User: What is the target, and where does the binder sit on it?

Target: MAPSKSESDAGSTALTSTYTHSPINGNASNHVKKLLDDQVHIPSRKPEIPLFASSIMDKMVLTEVSISPNAEEPSRVEAKCVMEIVVFEDMMNLANTVHGGAIAYFIDFCSSLALVALDVTQHGDYSLSVSQAINVVFHSPAALGEKIRIINKSVTSGGRSATGRTEIWNLNHRRLVASGVHIKMLPSKAKTKL

Starting binder: SDFRERFRAAKTAEEKLAVLKEKLDEYFANSGGNPSPQEFFMLRFQFFAALEEAKAKGIAISPEIKALAARVEAQHDKIMSKNQ

A model of the two together, with the target as the first chain:
């Protein structure tokens, strides 16, 4: 009888975010975890002009990055990343629940990071892509002070297109808040022609 | 696109580091324009992944590459500072 992997697991699998001081779980390499964490907390290029949704980005916590075999086709891999955030005033609609626009933003932004994780794991790089479609289904609300978990998975990544999916869960009520699909495409002729 | 093709063609850690050094020198010289923080994050990821691979294989790391590593980390700190 031997605890065969405890030393390796204790020393190699966890990374503490320098931004949130929370652990980033999952089996992705620390290089991939650092890459995604930097993008969650990316600063504006001009400090006087904040990024869209910067107040939300400041409060978001990356909690997991994982790479695993696809359950239906194990020769393919999928990337997963998970963020958590406590609902605060800037996310609210007039009915005192999380704004549908904020939900769409989470699907847009967070699903893209799962696709980045997939691409860097498979190719050592990723391409800048643009959104072609974002589909959102709203299932139930989340209220001020409640904690939501944003679970993102890569669905497929082809030569010119990639699809991610997102589920958003209310952790206080253990209910699905929203689900969605994000389709991204490489821009045509995005080359360095002078 | 030339960088991306050359990087994907590089098979050894030494080849990857050579390609990345050229691109990072270009970034620091600002000869490629004003690359976004997101582009820099990618280059940093690729560089330290290749550096870790080289160290794991016992490849000696030149003083030039060590200096570049320090410069890349200093740039990361500069980009992520809210006081800049």
């Amino acid at each position: 009888m031997a605890p065969s992997k405890s030393e390796s697991d204790a020393g190699s699998t966890a990374l503490t975010s320098t931004y949130t001081h929370s652990p980033i779980n999952g089996n992705a390499s620390n290089h991939v975890k650092k890459l995604l964490d930097d993008q969650v907390h990316i600063p504006s290029r001009k400090p006087e002009i904040p990024l869209f949704a910067s107040s939300i980005m400041d409060k978001m916590v990356l909690t997991e990055v994982s790479i695993s075999p696809n359950a239906e086709e194990p020769s393919r891999v999928e990337a997963k990343c998970v963020m958590e955030i406590v609902v605060f005033e800037d996310m609210m609609n007039l009915a005192n629940t999380v704004h549908g626009g904020a939900i769409a933003y989470f699907i847009d932004f967070c699903s893209s990071l799962a696709l980045v994780a997939l691409d860097v794991t498979q190719h050592g790089d990723y391409s800048l892509s643009v959104s072609q479609a974002i589909n959102v289904v709203f299932h139930s609300p989340a209220a001020l002070g409640e904690k939501i978990r944003i679970i993102n998975k890569s669905v497929t990544s082809g030569g010119r297109s990639a699809t991610g999916r997102t589920e958003i869960w209310n952790l206080n009520h253990r209910r699905l808040v929203a689900s969605g699909v994000h389709i991204k495409m490489l821009p045509s002729k995005a080359k360095t022609k002078l | 696109s030339d960088f991306r093709e050359r990087f994907r063609a590089a098979k050894t850690a030494e080849e990857k580091l050579a390609v990345l050094k050229e691109k990072l020198d270009e970034y620091f010289a600002n000869s490629g324009g004003n690359p976004s923080p997101q582009e820099f994050f990618m280059l940093r990821f690729q560089f330290f992944a290749a550096l870790e691979e080289a160290k794991a294989k016992g490849i000696a790391i030149s003083p030039e590459i060590k200096a570049l590593a320090a410069r890349v980390e200093a740039q990361h700190d500069k980009i992520m500072s809210k006081n800049q």

Model: The target is a thioesterase domain-containing protein from the fungal family Omphalotaceae. The 84-residue helical minibinder covers a site of helices and loops, where a hydrophobic patch lies among charged residues. All structures and binding changes here are computed predictions, not laboratory measurements.

User: With the starting binder as the template, what does Gln46→Tyr do?

Model: Predicted binding is far weaker. Gln46, in helix 3, hydrogen-bonds to the backbone of target Gly124. The variant cannot be placed reliably, perhaps because a bulky ring fits poorly against that loop.

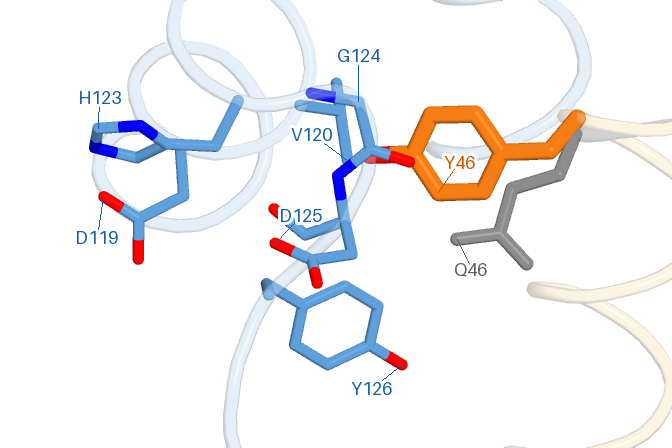
Gln46→Tyr overlaid on the template pose near target Gly124, with the old side chain gray, the new one orange and target residues blue. Here and below, any dashes link polar atoms that lie close in one sampled model; some don't hold up in repeat predictions, and the text doesn't count them.

User: And His76→Tyr, in helix 4?

Model: It performs about the same in silico, so His76 stays. Both rings touch and hydrogen-bond to target Asp38. In a shifted pose, tyrosine also reaches target Ser17, Tyr19 and His21, without evident benefit.

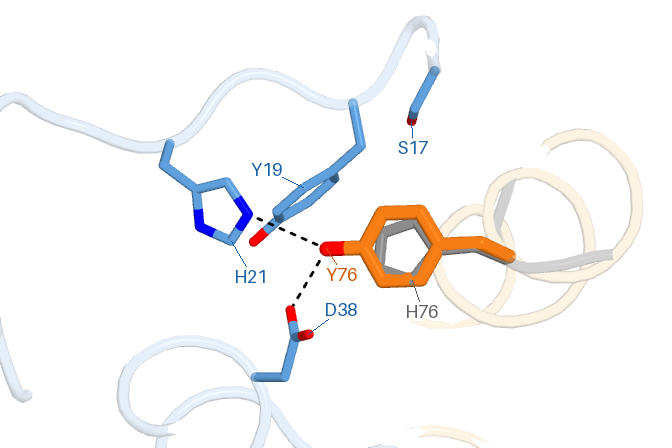
His76→Tyr near target Tyr19, His21 and Asp38, with the old binder overlaid on the new pose.

User: What about Arg4→Leu, in helix 1?

Model: It is expected to hurt. Arg4 makes a salt bridge with target Asp125 and a hydrogen bond to target Ser127. Leucine still touches the aspartate but can form neither bond, which probably explains the loss, and the pose shifts.

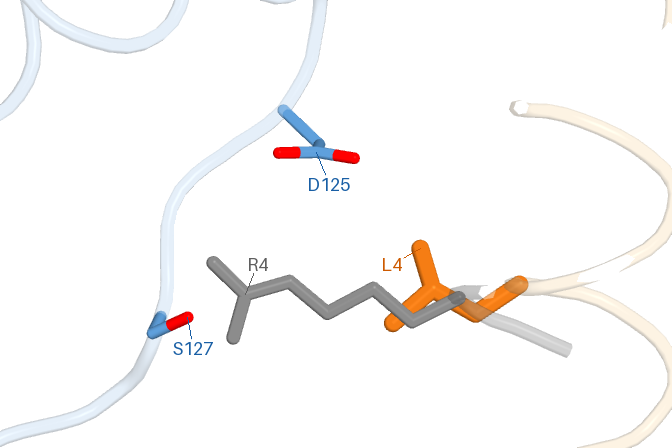
Arg4→Leu beside target Asp125 and Ser127.

User: Arg4→Tyr together with Gln38→Tyr?

Model: The calculation strongly disfavors the pair and finds no dependable pose. The charge facing target Asp125 disappears, while Gln38, lying against target Ile42, becomes bulkier. Either could be responsible.

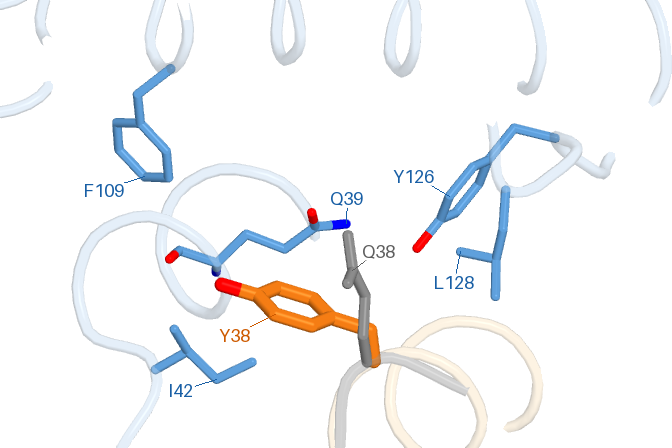
Gln38→Tyr overlaid on the template pose near target Gln39 and Ile42.

User: How do Arg8→Lys and Gln38→Ile fare?

Model: This variant underperforms badly in silico, and its placement is uncertain. Arg8, in helix 1, touches target His123 and pairs with target Asp125. Lysine keeps the charge with less reach, and isoleucine puts a branched side chain beside target Ile42, but their effects cannot be separated.

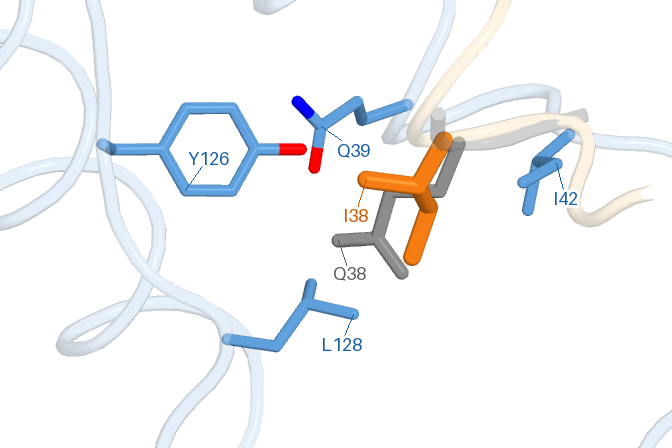
Gln38→Ile overlaid on the template pose near target Ile42 and Tyr126.

User: Ala49→Gln with Glu52→Asp, both in helix 3?

Model: Predicted binding is stronger, and this variant becomes the template. Before and after, position 49 only grazes target His31 and position 52 hydrogen-bonds to it. The contacts do not explain the gain or single out either mutation.

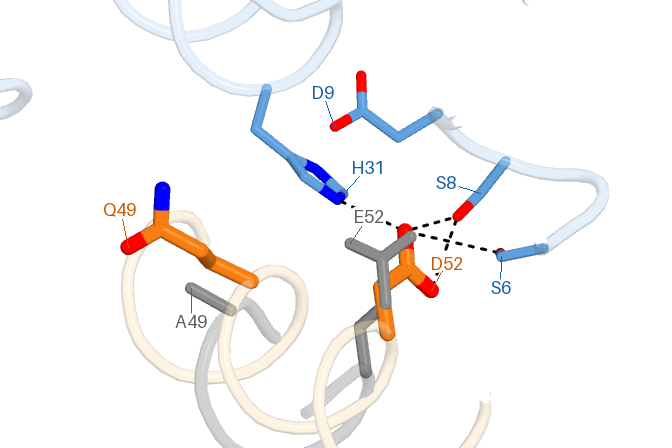
Ala49→Gln and Glu52→Asp near target His31.

User: What happens with Phe45→Tyr and Gln46→Asp?

Model: They are expected to hurt greatly, leaving no trustworthy pose. Phe45, in helix 3, nestles against target His31, Val32, Leu35 and Val120. A hydroxyl may be costly in that largely nonpolar patch, and the shorter aspartate may miss the backbone of target Gly124.

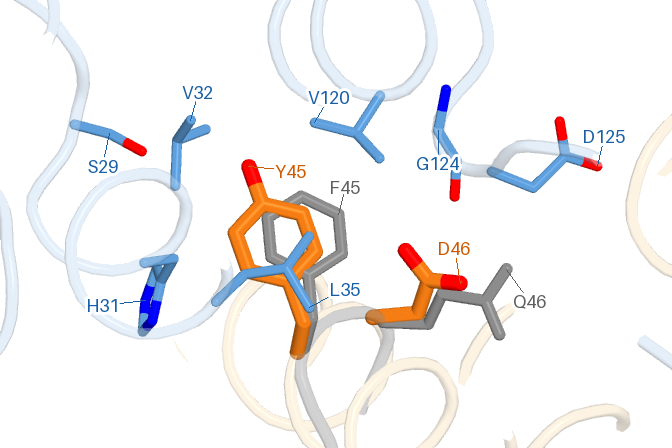
Phe45→Tyr and Gln46→Asp overlaid on the template pose near target Leu35, Val120 and Gly124.

User: And Arg4→Met with Glu39→Gly?

Model: Predicted binding is much weaker, with the pose unresolved. Methionine cannot replace arginine's bonds to target Asp125 and Ser127. Binder Glu39 has no lasting target contact, though glycine there could destabilize helix 3.

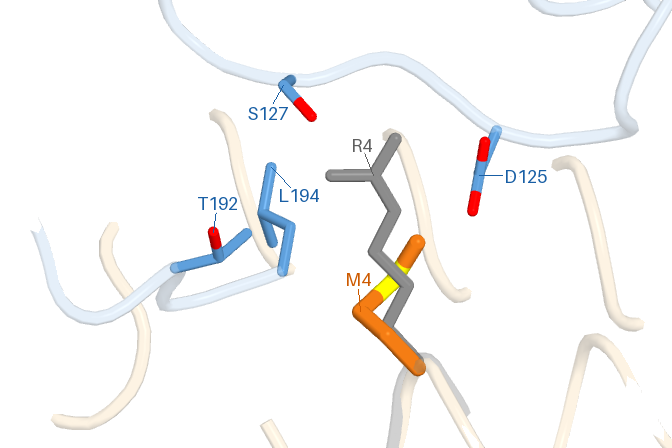
Arg4→Met overlaid on the template pose near target Asp125 and Ser127.

User: Glu39→Met plus Met42→Tyr?

Model: The pair is heavily disfavored by the calculation. Position 39 still has no steady partner. Tyr42 keeps methionine's contacts with target Asp125 and Tyr126 and adds a hydrogen bond to the aspartate. However, the pose shifts: binder Arg8 loses both its partners, and Phe45 loses target Val32. The new bonds apparently cannot repay those losses.

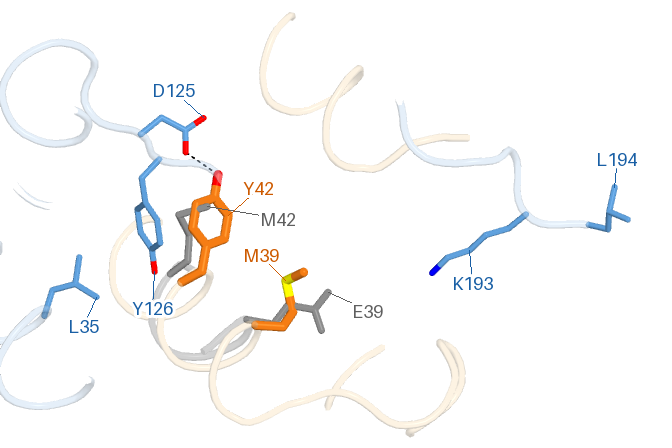
Glu39→Met and Met42→Tyr with target Asp125 and Tyr126.

User: What does Ser36→Asp do, in the loop before helix 3?

Model: Predicted binding is essentially unchanged, so Ser36 stays. Serine has no regular partner, whereas aspartate touches target Arg45. Their charges are complementary, but no salt bridge appears.

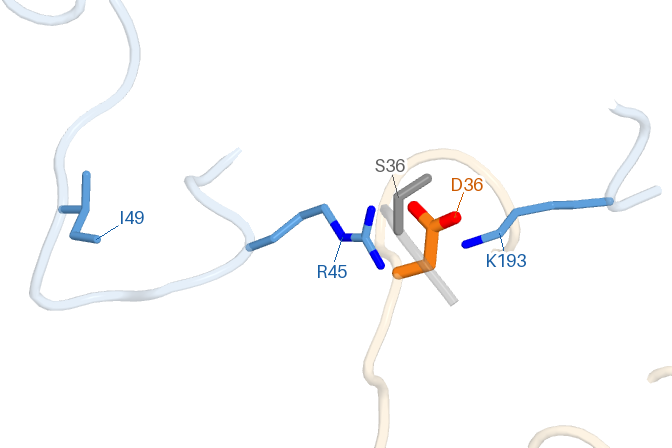
Ser36→Asp beside target Arg45.

User: And His76→Arg?

Model: It is expected neither to help nor to hurt, and is not kept. Arginine turns the hydrogen bond with target Asp38 into a salt bridge and hydrogen-bonds to target Thr18 and Tyr19. Histidine, tyrosine and arginine all engage that aspartate, which may be enough.

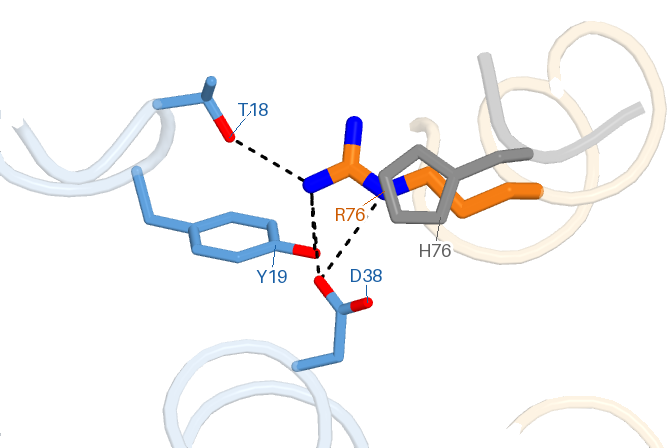
His76→Arg with target Thr18, Tyr19 and Asp38.

User: Arg4→Ser with Phe45→Gly?

Model: The variant underperforms severely in silico and has no reliable placement. Serine gives up the salt bridge to target Asp125, and glycine removes the ring covering the hydrophobic patch. Both losses plausibly matter.

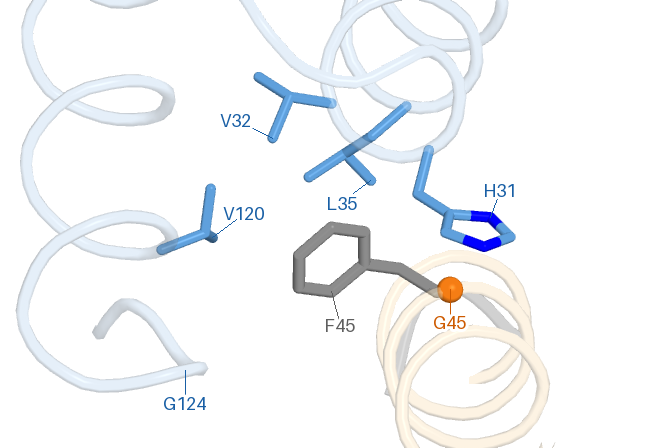
Phe45→Gly overlaid on the template pose near target His31, Val32, Leu35 and Val120.

User: How about Lys23→Tyr and Asp52→Gln?

Model: Predicted binding is far weaker, and no clear pose emerges. Neutralizing Asp52 may disturb its hydrogen bond to target His31. Lys23, in helix 2, has no steady target contact, but replacing it could affect the binder's fold.

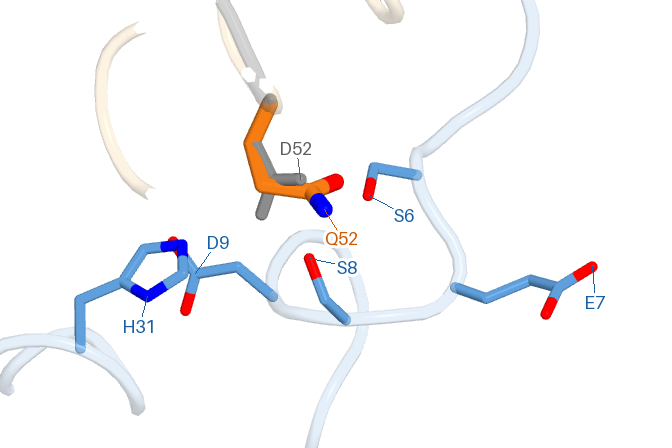
Asp52→Gln overlaid on the template pose near target His31.

User: Lys57→Trp with Gly58→Val?

Model: These are expected to hurt sharply, and the pose is uncertain. Neither original residue consistently touches the target, so contacts offer no explanation. Glycine may allow a turn after helix 3 that valine resists.

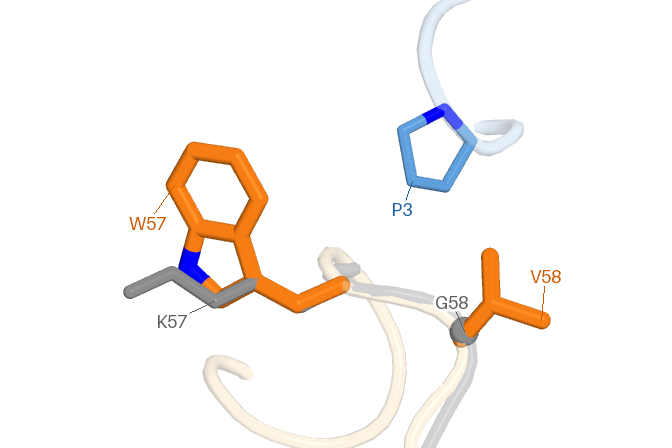
Lys57→Trp and Gly58→Val overlaid on the template pose near target Pro3.

User: What about Arg8→Glu?

Model: The calculation disfavors it. Arginine's contacts with target His123 and Asp125 vanish, and glutamate finds no replacement. Its negative charge is probably repelled by the aspartate.

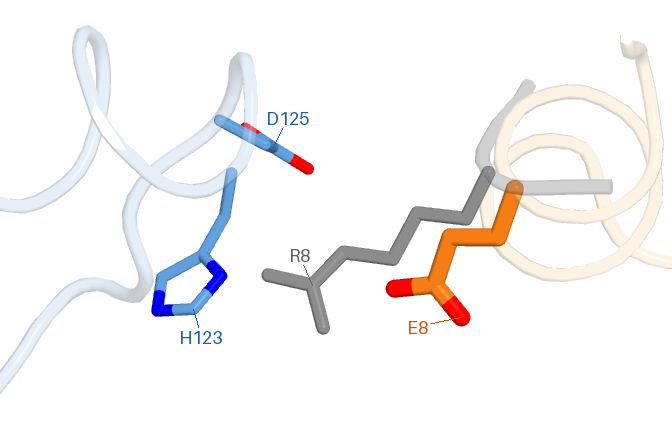
Arg8→Glu near target His123 and Asp125.

User: And Phe41→His, in helix 3?

Model: It underperforms by a wide margin in silico, with no credible pose. Phe41 rests against target Asp38 and Ile42, and a polar ring may be a poor partner for the isoleucine.

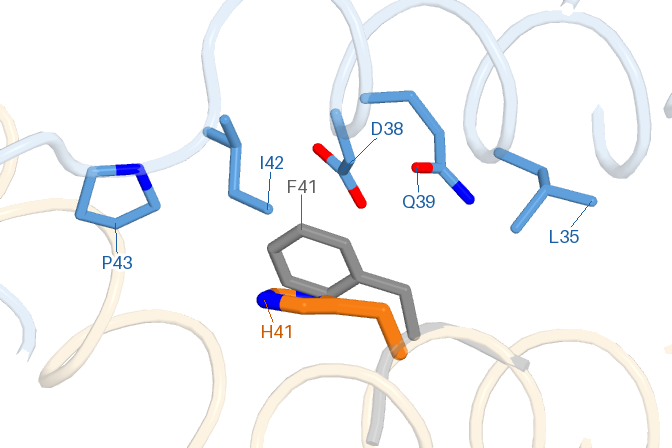
Phe41→His overlaid on the template pose near target Leu35, Asp38 and Ile42.

User: And Phe41→Val?

Model: Predicted binding is stronger, making this the template. Valine keeps the contacts with target Asp38 and Ile42 and adds target Leu35, while binder Met42 gains target Val120 and binder Met80 gains target Asp38. A compact side chain that, unlike histidine, is nonpolar may let the helices fit more snugly.

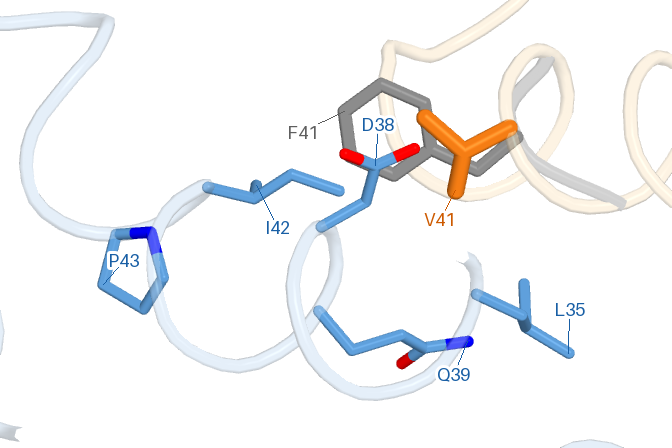
Phe41→Val against target Leu35, Asp38 and Ile42.

User: Which design is best overall?

Model: The one carrying Phe41→Val, Ala49→Gln and Glu52→Asp. Its interface is confidently modelled, and its predicted binding is far stronger than the starting binder's.

Final binder: SDFRERFRAAKTAEEKLAVLKEKLDEYFANSGGNPSPQEFVMLRFQFFQALDEAKAKGIAISPEIKALAARVEAQHDKIMSKNQ

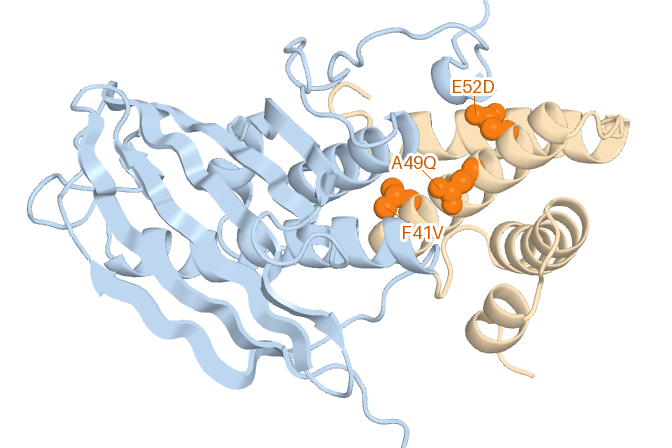
The final complex, with the target pale blue, the binder pale orange and side chains that differ from the start as orange spheres.

User: So what does this target want from a binder?

Model: The predictions favor a nonpolar center on binder helix 3: compact Val41 against target Leu35 and Ile42, Met42 against target Val120 and Tyr126, and Phe45 over target Val32, Leu35 and Val120.

Around it, they favor arginines at binder positions 4 and 8, both pairing with target Asp125. Gln46 supplies a hydrogen bond to the target's Gly124 backbone, and Asp52, favored together with Gln49, supplies one to target His31. Position 76 tolerates several hydrogen-bond donors facing target Asp38, and extra contacts there bring no clear gain.

They argue against removing the positive charge at position 4, reversing it at 8, or placing histidine at 41 or tyrosine at 46. Replacing Gln38, Met42 or Phe45, or altering the turn after helix 3, also looks risky, although that evidence comes only from paired mutations.